User: The target is a DUF3553 domain-containing protein from a Chloroflexota bacterium.

Target sequence: MTKYIWRVKTRLPERYLTPCKVLARGKMNTCLVEFEDGYQVTTSRNYVMKWETMQRKLAKRSLKKSDISKNSNA

Starting nanobody, numbered sequentially along the chain: QVQLVESGGGSVQAGGSLRLSCAASGQTFNILSAGWFRQAPGKEREGVAALSGSGTDTYYADSVKGRFTVSLDNAKNTVYLQMNSLKPEDTALYYCAALIRILTPGKLTPPRYYWGQGTQVTVSA

In silico complex, binder last:
Amino acid sequence: MTKYIWRVKTRLPERYLTPCKVLARGKMNTCLVEFEDGYQVTTSRNYVMKWETMQRKLAKRSLKKSDISKNSNA
Amino acid sequence: QVQLVESGGGSVQAGGSLRLSCAASGQTFNILSAGWFRQAPGKEREGVAALSGSGTDTYYADSVKGRFTVSLDNAKNTVYLQMNSLKPEDTALYYCAALIRILTPGKLTPPRYYWGQGTQVTVSA
């Protein structure tokens, strides 16, 4: 299962915030990433972050004006 | 469209238990991750617990580890938070949040976060 999150919108934007795992780490800050549907990509380690780190970031984000009363976010 | 509705909040004495539910409904969708946040008066919102859509990865805040359990029933599209051994400091407005992908034939749409309105939990000494 995944311990990482795809953290960027600039590459593979359809996968932004989706869970993934790091299968291998390469040279020059690269890694092989696999998503839950089996899709794999070799990418920068900067494009993923640990699941727990993302949860802490979400917990510390200020509420947007509509977060409490609305049901959508990007 | 997707709507999240929390339930199960209420008042309980310290040491008691409550189970919160968060039902997702709407268009056809996948839940990619889900979690619970809380905000007590005078405090910032904090993350409480979260899990991946498959349920194999979980996160718990240190203050709730061993006492709270998050789970997901994919058949009912409902996220649960079982809260045991409740303490007065657990008193807060609890929100569910879920990362949801709307399923559109022929298109892989970006997922989005959805938030519920919150349900109050009050724990008295």

Model: All the structures and outcomes here are computed predictions, and none has been checked by experiment.

User: In the first round, is complex formation favoured or disfavoured by the binder swaps Leu32Asp in CDR1 and Ser54Gly in CDR2?

Model: Disfavoured, in the prediction. Neither the starting design nor this variant settles into a reliable pose, so contacts cannot explain the difference. The start remains the running best.

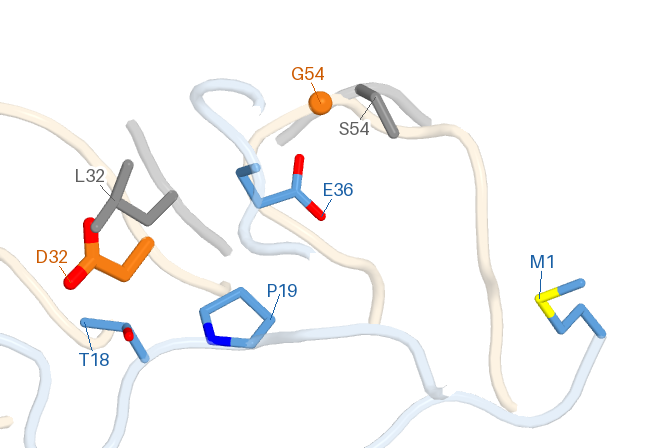
Leu32Asp and Ser54Gly near target Thr18, Pro19 and Glu36, with old side chains gray, new ones orange and target residues blue. Throughout, dashed lines are the polar contacts of just the one model drawn; the text follows the consensus of the predictions, so the two can differ.

User: Would you expect Thr56Arg and Asp57Ser, both in CDR2, to help this binder engage the target?

Model: Yes, they should help greatly. A credible pose now appears. Arg56 rests against the target's loop residue Glu36 and hydrogen-bonds to its backbone. Ser57 bonds to Glu36 through both backbone and side chain, and touches target Lys3, Pro19 and Trp51. Replacing an acid with a hydroxyl beside a glutamate plausibly turns repulsion into attraction, though the swaps share the credit. This becomes the running best.

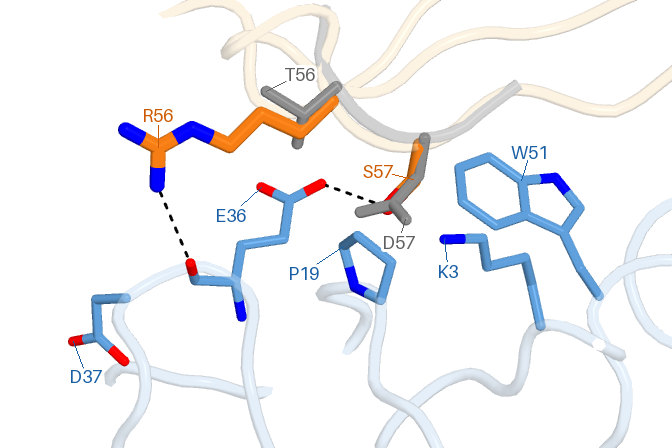
Thr56Arg and Asp57Ser by target Lys3, Pro19, Glu36 and Trp51, with the old binder laid onto the new pose.

User: Does binding survive Ser33Leu in CDR1 and Arg112Glu in CDR3 intact?

Model: Yes, and it is predicted to improve. Ser33 had no lasting contact, whereas Leu33 lies against target Pro19 and Trp51, nonpolar rings that suit a leucine. Position 112 makes no stable contact with either charge, and binder Tyr113 loses target Met54. Leu33 is the likelier contributor, but both swaps enter the running best.

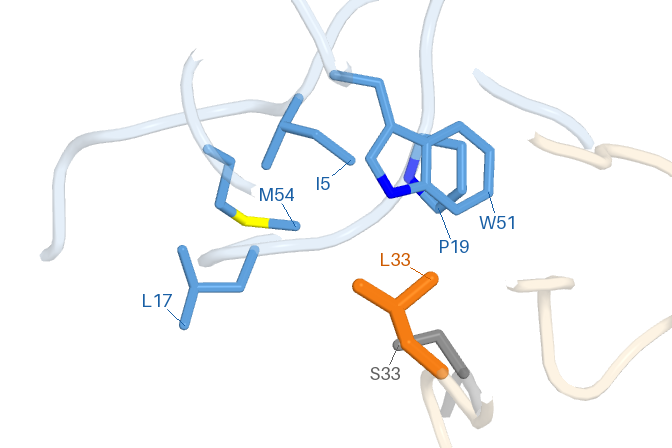
Ser33Leu among target Leu17, Pro19, Trp51 and Met54.

User: How would Ser52Thr in CDR2 and Leu108Met in CDR3 change engagement?

Model: They sharply weaken predicted engagement. Thr52 keeps serine's hold on target Pro19 and Glu36 and reaches Trp51, but binder Ala50 loses Trp51, Ser57 loses Pro19, and framework Phe37 loses Gln55. The extra methyl may crowd its neighbours. Met108 also touches only target Glu14, where leucine covered Pro13 too. Neither swap is kept.

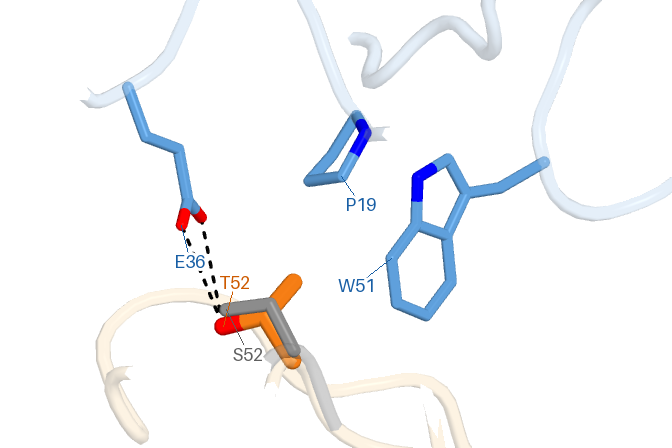
Ser52Thr beside target Pro19, Glu36 and Trp51.

User: Is the complex favoured or disfavoured by Thr58Trp in CDR2 and Leu99Glu in CDR3?

Model: Strongly disfavoured, by the prediction. Trp58 only grazes target Lys3 and Trp51, as threonine did. Glu99 still meets target Leu17, but puts a charge against a greasy side chain, which is probably costly. The running best stands.

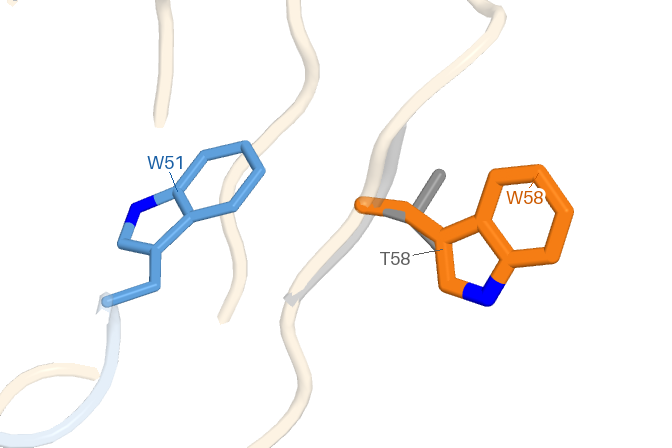
Thr58Trp near target Trp51.

User: Should Leu32Ile in CDR1 and Tyr113Leu in CDR3 help the binder?

Model: Yes, they are expected to help. Leu32 merely brushed target Tyr16, while Ile32 sits on the strand residues Leu17 and Thr18. Leu113 keeps tyrosine's contact with target Leu58 and adds Arg61. Binder Pro110 and Pro111 also gain Tyr16 and Leu17, respectively. The aliphatic pair seems to fit these surfaces more snugly, and both join the running best.

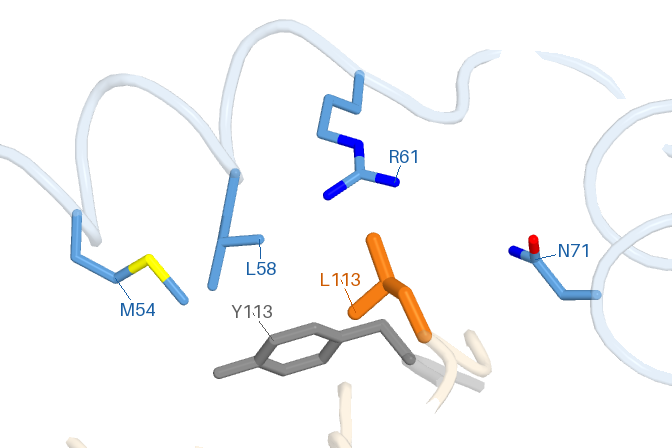
Tyr113Leu beside target Met54, Leu58 and Arg61.

User: Does binding come through Ser52Arg and Thr58Met, both in CDR2, intact?

Model: No, predicted binding weakens greatly. Arg52 forms a salt bridge with target Glu36, and Met58 trades threonine's backbone bond to Lys3 for contact with Ile5, Pro19 and Trp51. But the pose shifts: binder Ser54 and Arg56 lose their hydrogen bonds to Glu36, and Ile32 leaves Leu17. The longer side chains apparently disrupt more than they add, and both are dropped.

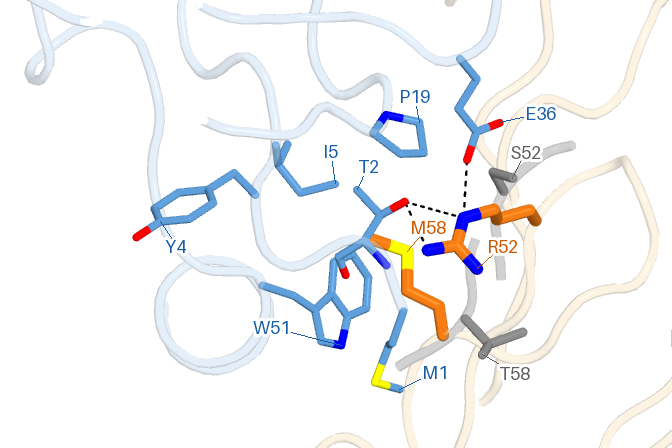
Ser52Arg and Thr58Met with target Ile5, Pro19, Glu36 and Trp51.

User: What would Leu33Phe and Thr58Tyr do to engagement?

Model: They weaken it greatly in the model. Phe33 keeps target Trp51 but exchanges Pro19 for Met54, and Tyr58 skims Lys3 and Trp51 without the backbone bond. The binder moves, losing contacts from Ile32, Ala50 and Pro110. The rings may be too bulky here, so the running best is unchanged.

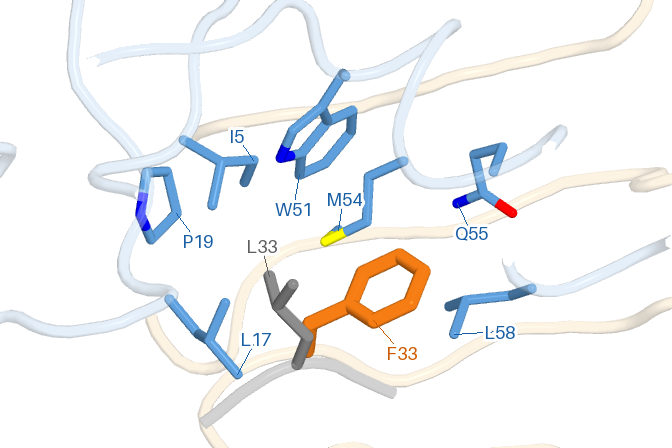
Leu33Phe among target Pro19, Trp51 and Met54.

User: Do Ile32Leu and Ser57Gly favour or disfavour complex formation?

Model: They are predicted to disfavour it heavily. Leu32 holds target Thr18 but not Leu17. Gly57 has no hydroxyl to offer, and both of serine's bonds to Glu36 disappear. The pose shifts, taking binder Leu33 off Pro19 and Ala50 off Trp51. Smallness alone seems insufficient at 57, and the swaps are discarded.

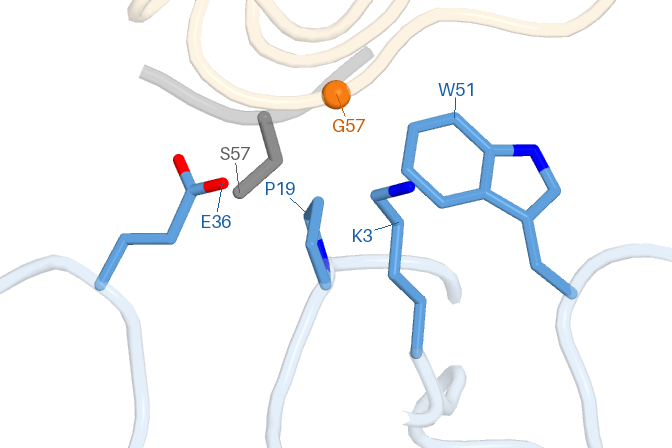
Ser57Gly near target Lys3, Pro19, Glu36 and Trp51.

User: Would you expect Leu33Ala and Leu113Tyr to aid engagement?

Model: No, they should hinder it severely. Alanine appears too short to reach target Pro19 and Trp51, and Tyr113 keeps Leu58 but trades Arg61 for Met54. New contacts arise in a shifted pose, including binder Tyr95 with target Leu63, while those of Ile32 with Leu17 and Pro110 with Tyr16 vanish. Both leucines stay in the running best.

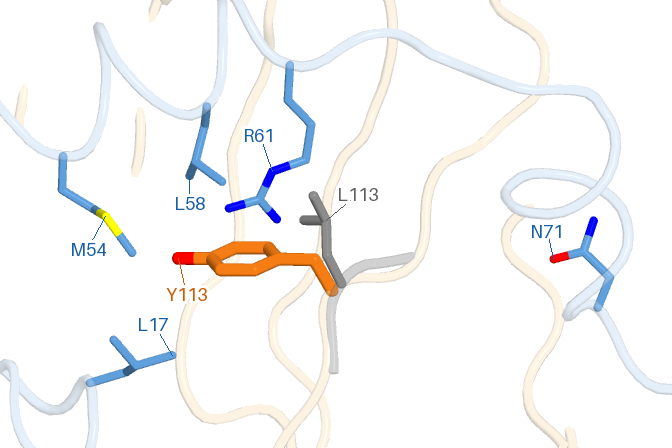
Leu113Tyr beside target Met54, Leu58 and Arg61.

User: Does binding survive Tyr59Arg in CDR2 and Glu112His in CDR3 intact?

Model: No, it is predicted to weaken. Tyr59 lay along the target's helical Trp51, Glu52 and Gln55. Arg59 stays near them, with a salt bridge to Glu52 and a hydrogen bond to Gln55, while His112 makes no lasting contact. However, binder Pro110 loses Tyr16 and Leu113 loses Leu58. The polar gains apparently fail to repay that, so neither swap is kept.

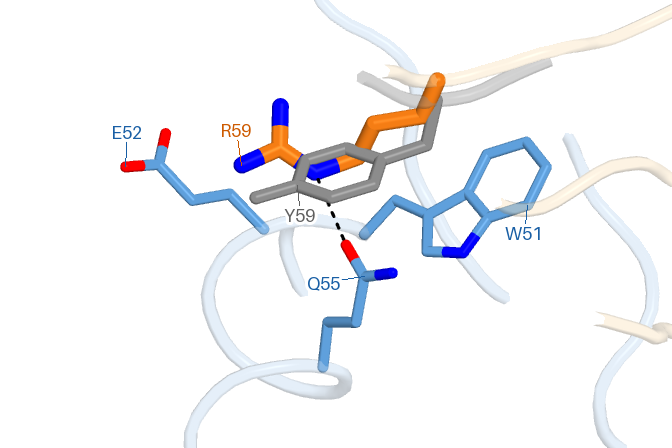
Tyr59Arg with target Trp51, Glu52 and Gln55.

User: How would Leu33Phe, paired with Arg101Asn in CDR3, change engagement?

Model: Predicted engagement falls steeply, and no dependable pose remains. Leu33 had covered target Pro19 and Trp51, and Arg101 had hydrogen-bonded to the backbone of Glu14. Phenylalanine may be too large or asparagine too short, but their effects cannot be separated. The running best holds.

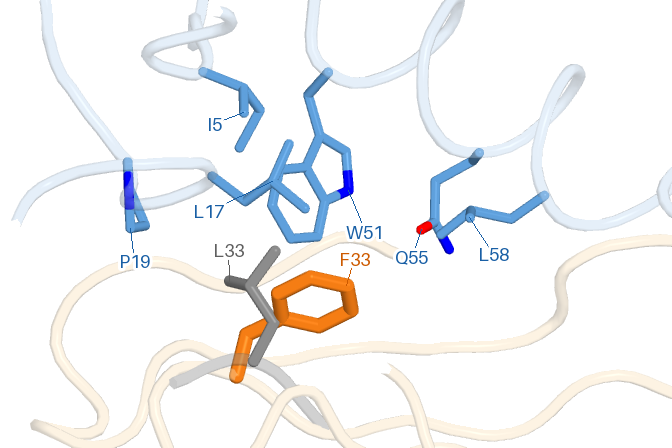
Leu33Phe near target Leu17, Pro19 and Trp51.

User: Is complex formation favoured or disfavoured by Ser57Asp and Glu112Arg?

Model: Greatly disfavoured, according to the model. Both restore starting residues. Asp57 places its negative charge close to target Glu36, where serine made hydrogen bonds, and binder Ile32, Phe37 and Ala50 lose contacts. Arg112 still has no stable partner, so repulsion at 57 is the likelier cause. Neither is carried forward.

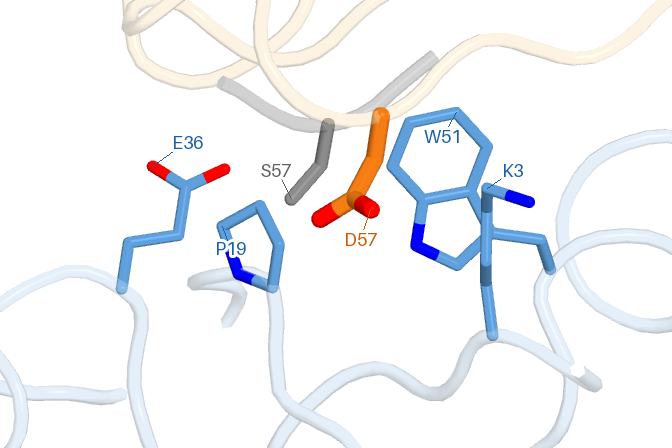
Ser57Asp beside target Lys3, Glu36 and Trp51.

User: Would Ala50Ser and Ser52Arg, both in CDR2, help the binder engage?

Model: No, they should hinder it badly, and the pose becomes uncertain. Ala50 had rested on target Trp51, with Ser52 between Pro19 and Glu36. A hydroxyl may suit the tryptophan less than a plain methyl does, and arginine may not fit serine's space. The running best is retained.

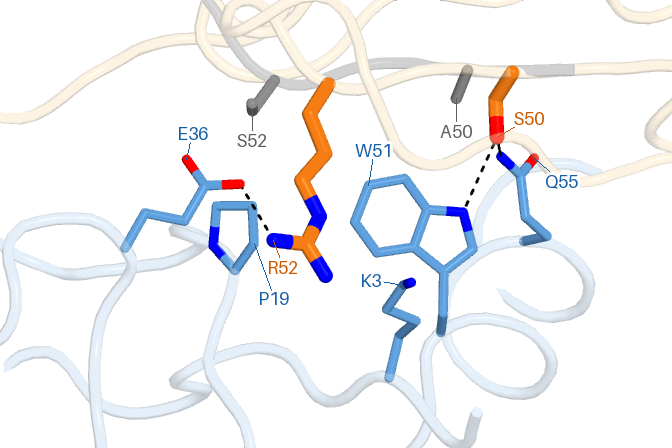
Ala50Ser and Ser52Arg near target Pro19, Glu36 and Trp51.

User: Does binding withstand Ser52Arg together with Tyr114Phe in CDR3?

Model: No, predicted binding drops sharply, with no trustworthy pose. Tyr114 had no regular contact with the target and loses only a hydroxyl. Suspicion therefore falls on replacing Ser52, with its hydrogen bond to target Glu36, although that swap is never tested alone. Both are set aside.

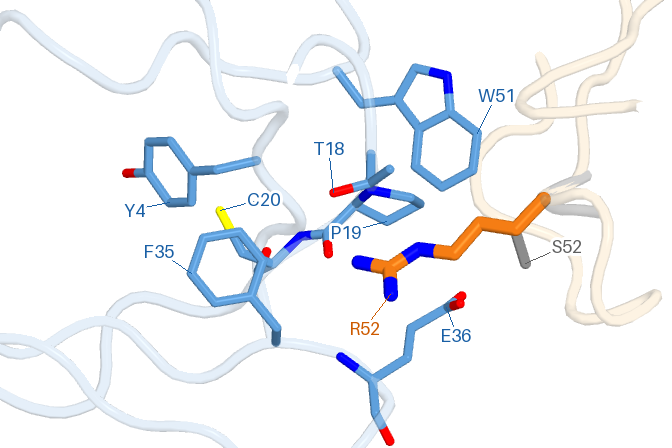
Ser52Arg near target Thr18, Pro19, Glu36 and Trp51, with the variant laid onto the earlier design's pose.

User: How would Ser52Met and Ser57Val alter engagement?

Model: They weaken modelled engagement greatly, leaving no reliable placement. Both serines touched target Pro19 and hydrogen-bonded to Glu36. Methionine and valine are larger and cannot donate those side-chain bonds, which probably leaves the glutamate poorly satisfied. The running best keeps its serines.

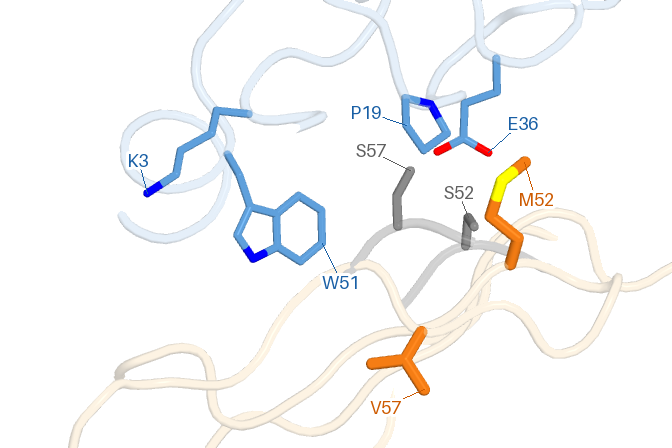
Ser52Met and Ser57Val by target Lys3, Pro19, Glu36 and Trp51.

User: Do Ser54Thr and Arg101Ala favour or disfavour the complex?

Model: They disfavour it in the prediction. Thr54 preserves serine's hydrogen bond to target Glu36, whereas Ala101 gives up arginine's bond to the Glu14 backbone and finds nothing in its place. That loss is the more evident explanation. Neither swap is adopted.

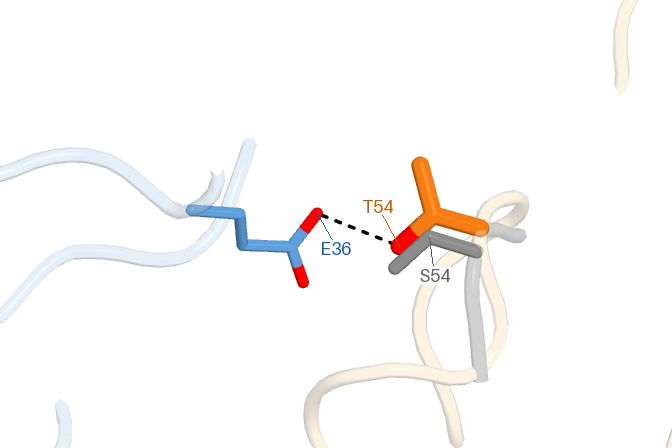
Ser54Thr beside target Glu36.

User: Would you expect Arg56Tyr and Tyr59Pro to help engagement?

Model: No, they should hinder it greatly. Tyr56 touches target Met1 instead of bonding to the Glu36 backbone. Pro59 only grazes Glu52, abandoning tyrosine's contacts with Trp51 and Gln55. Between them, binder Ser57 loses Pro19 and its bonds to Glu36, suggesting that CDR2 comes loose. The running best is unchanged.

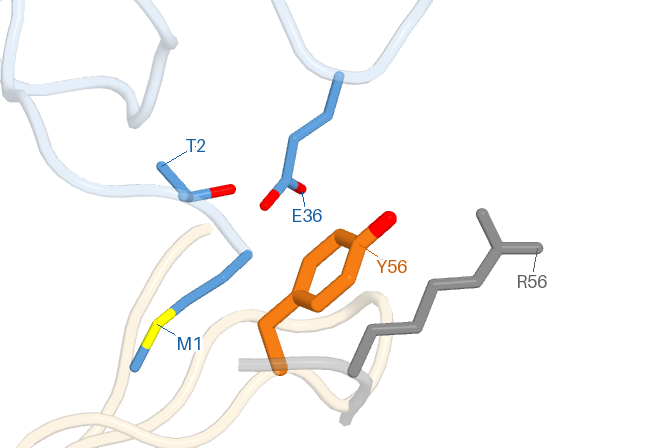
Arg56Tyr near target Met1, Thr2 and Glu36, with the old binder laid onto the new pose.

User: Does binding survive Ser52Asp and Tyr114Met intact?

Model: No, it is predicted to weaken greatly, and no convincing pose emerges. Tyr114 had no lasting target contact to lose. Asp52 would put an acid where serine bonded to target Glu36, so repulsion may add to the cost of a larger side chain. Both swaps are dropped.

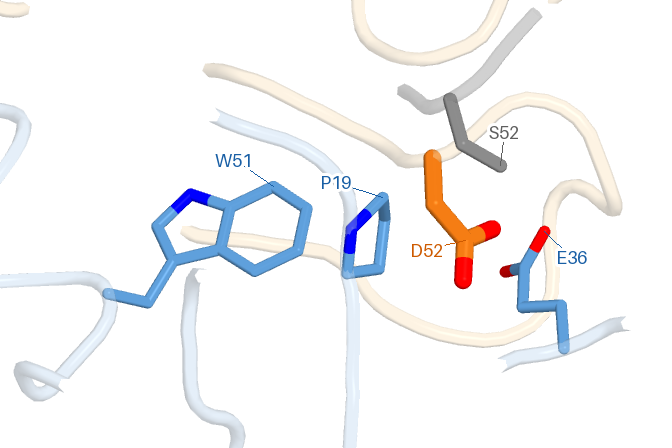
Ser52Asp near target Pro19, Glu36 and Trp51.

User: Which design comes out best overall?

Model: The one from round six, carrying Leu32Ile, Ser33Leu, Thr56Arg, Asp57Ser, Arg112Glu and Tyr113Leu. It fares far better than the start in the predictions, with a confidently modelled interface.

Its sequence: QVQLVESGGGSVQAGGSLRLSCAASGQTFNIILAGWFRQAPGKEREGVAALSGSGRSTYYADSVKGRFTVSLDNAKNTVYLQMNSLKPEDTALYYCAALIRILTPGKLTPPELYWGQGTQVTVSA

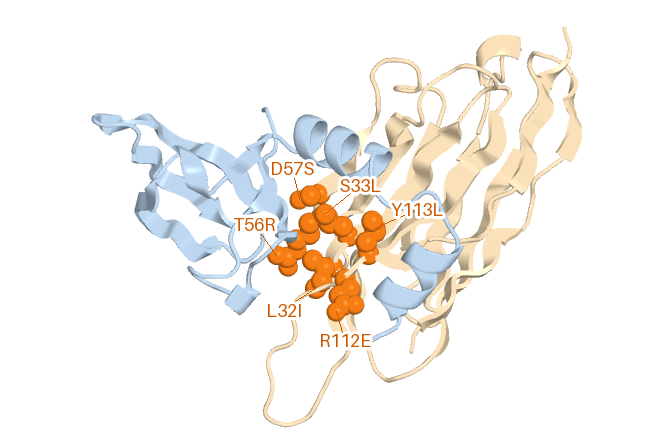
The whole final complex, with the target pale blue, the binder pale orange and side chains that differ from the start as orange spheres.

User: What does this target want from a binder?

Model: The predictions favour hydrogen-bond donors around target Glu36: small serines at binder positions 52, 54 and 57, with Arg56 reaching its backbone. Binder Thr58 and Arg101 add bonds to target Lys3 and Glu14.

Around these, they favour closely fitting, mostly nonpolar side chains. Binder Leu33 covers target Pro19 and Trp51, with Ala50 and Tyr59 also on Trp51. Ile32, Leu99, Pro110 and Pro111 cover the target's stretch from Tyr16 to Thr18, and Leu108 meets Pro13 and Glu14. Leu113 and framework Phe37 lie against target Leu58, while framework Arg45 and Trp115 reach Ala59 and Ser62.

The predictions argue against acids near target Glu36 or Leu17, anything larger than serine at binder position 52, bulky residues at 58, and either a ring or a very short side chain at 33. A new salt bridge seems not to repay lost contacts elsewhere. Because every swap came paired with another, these preferences for individual positions remain inferences.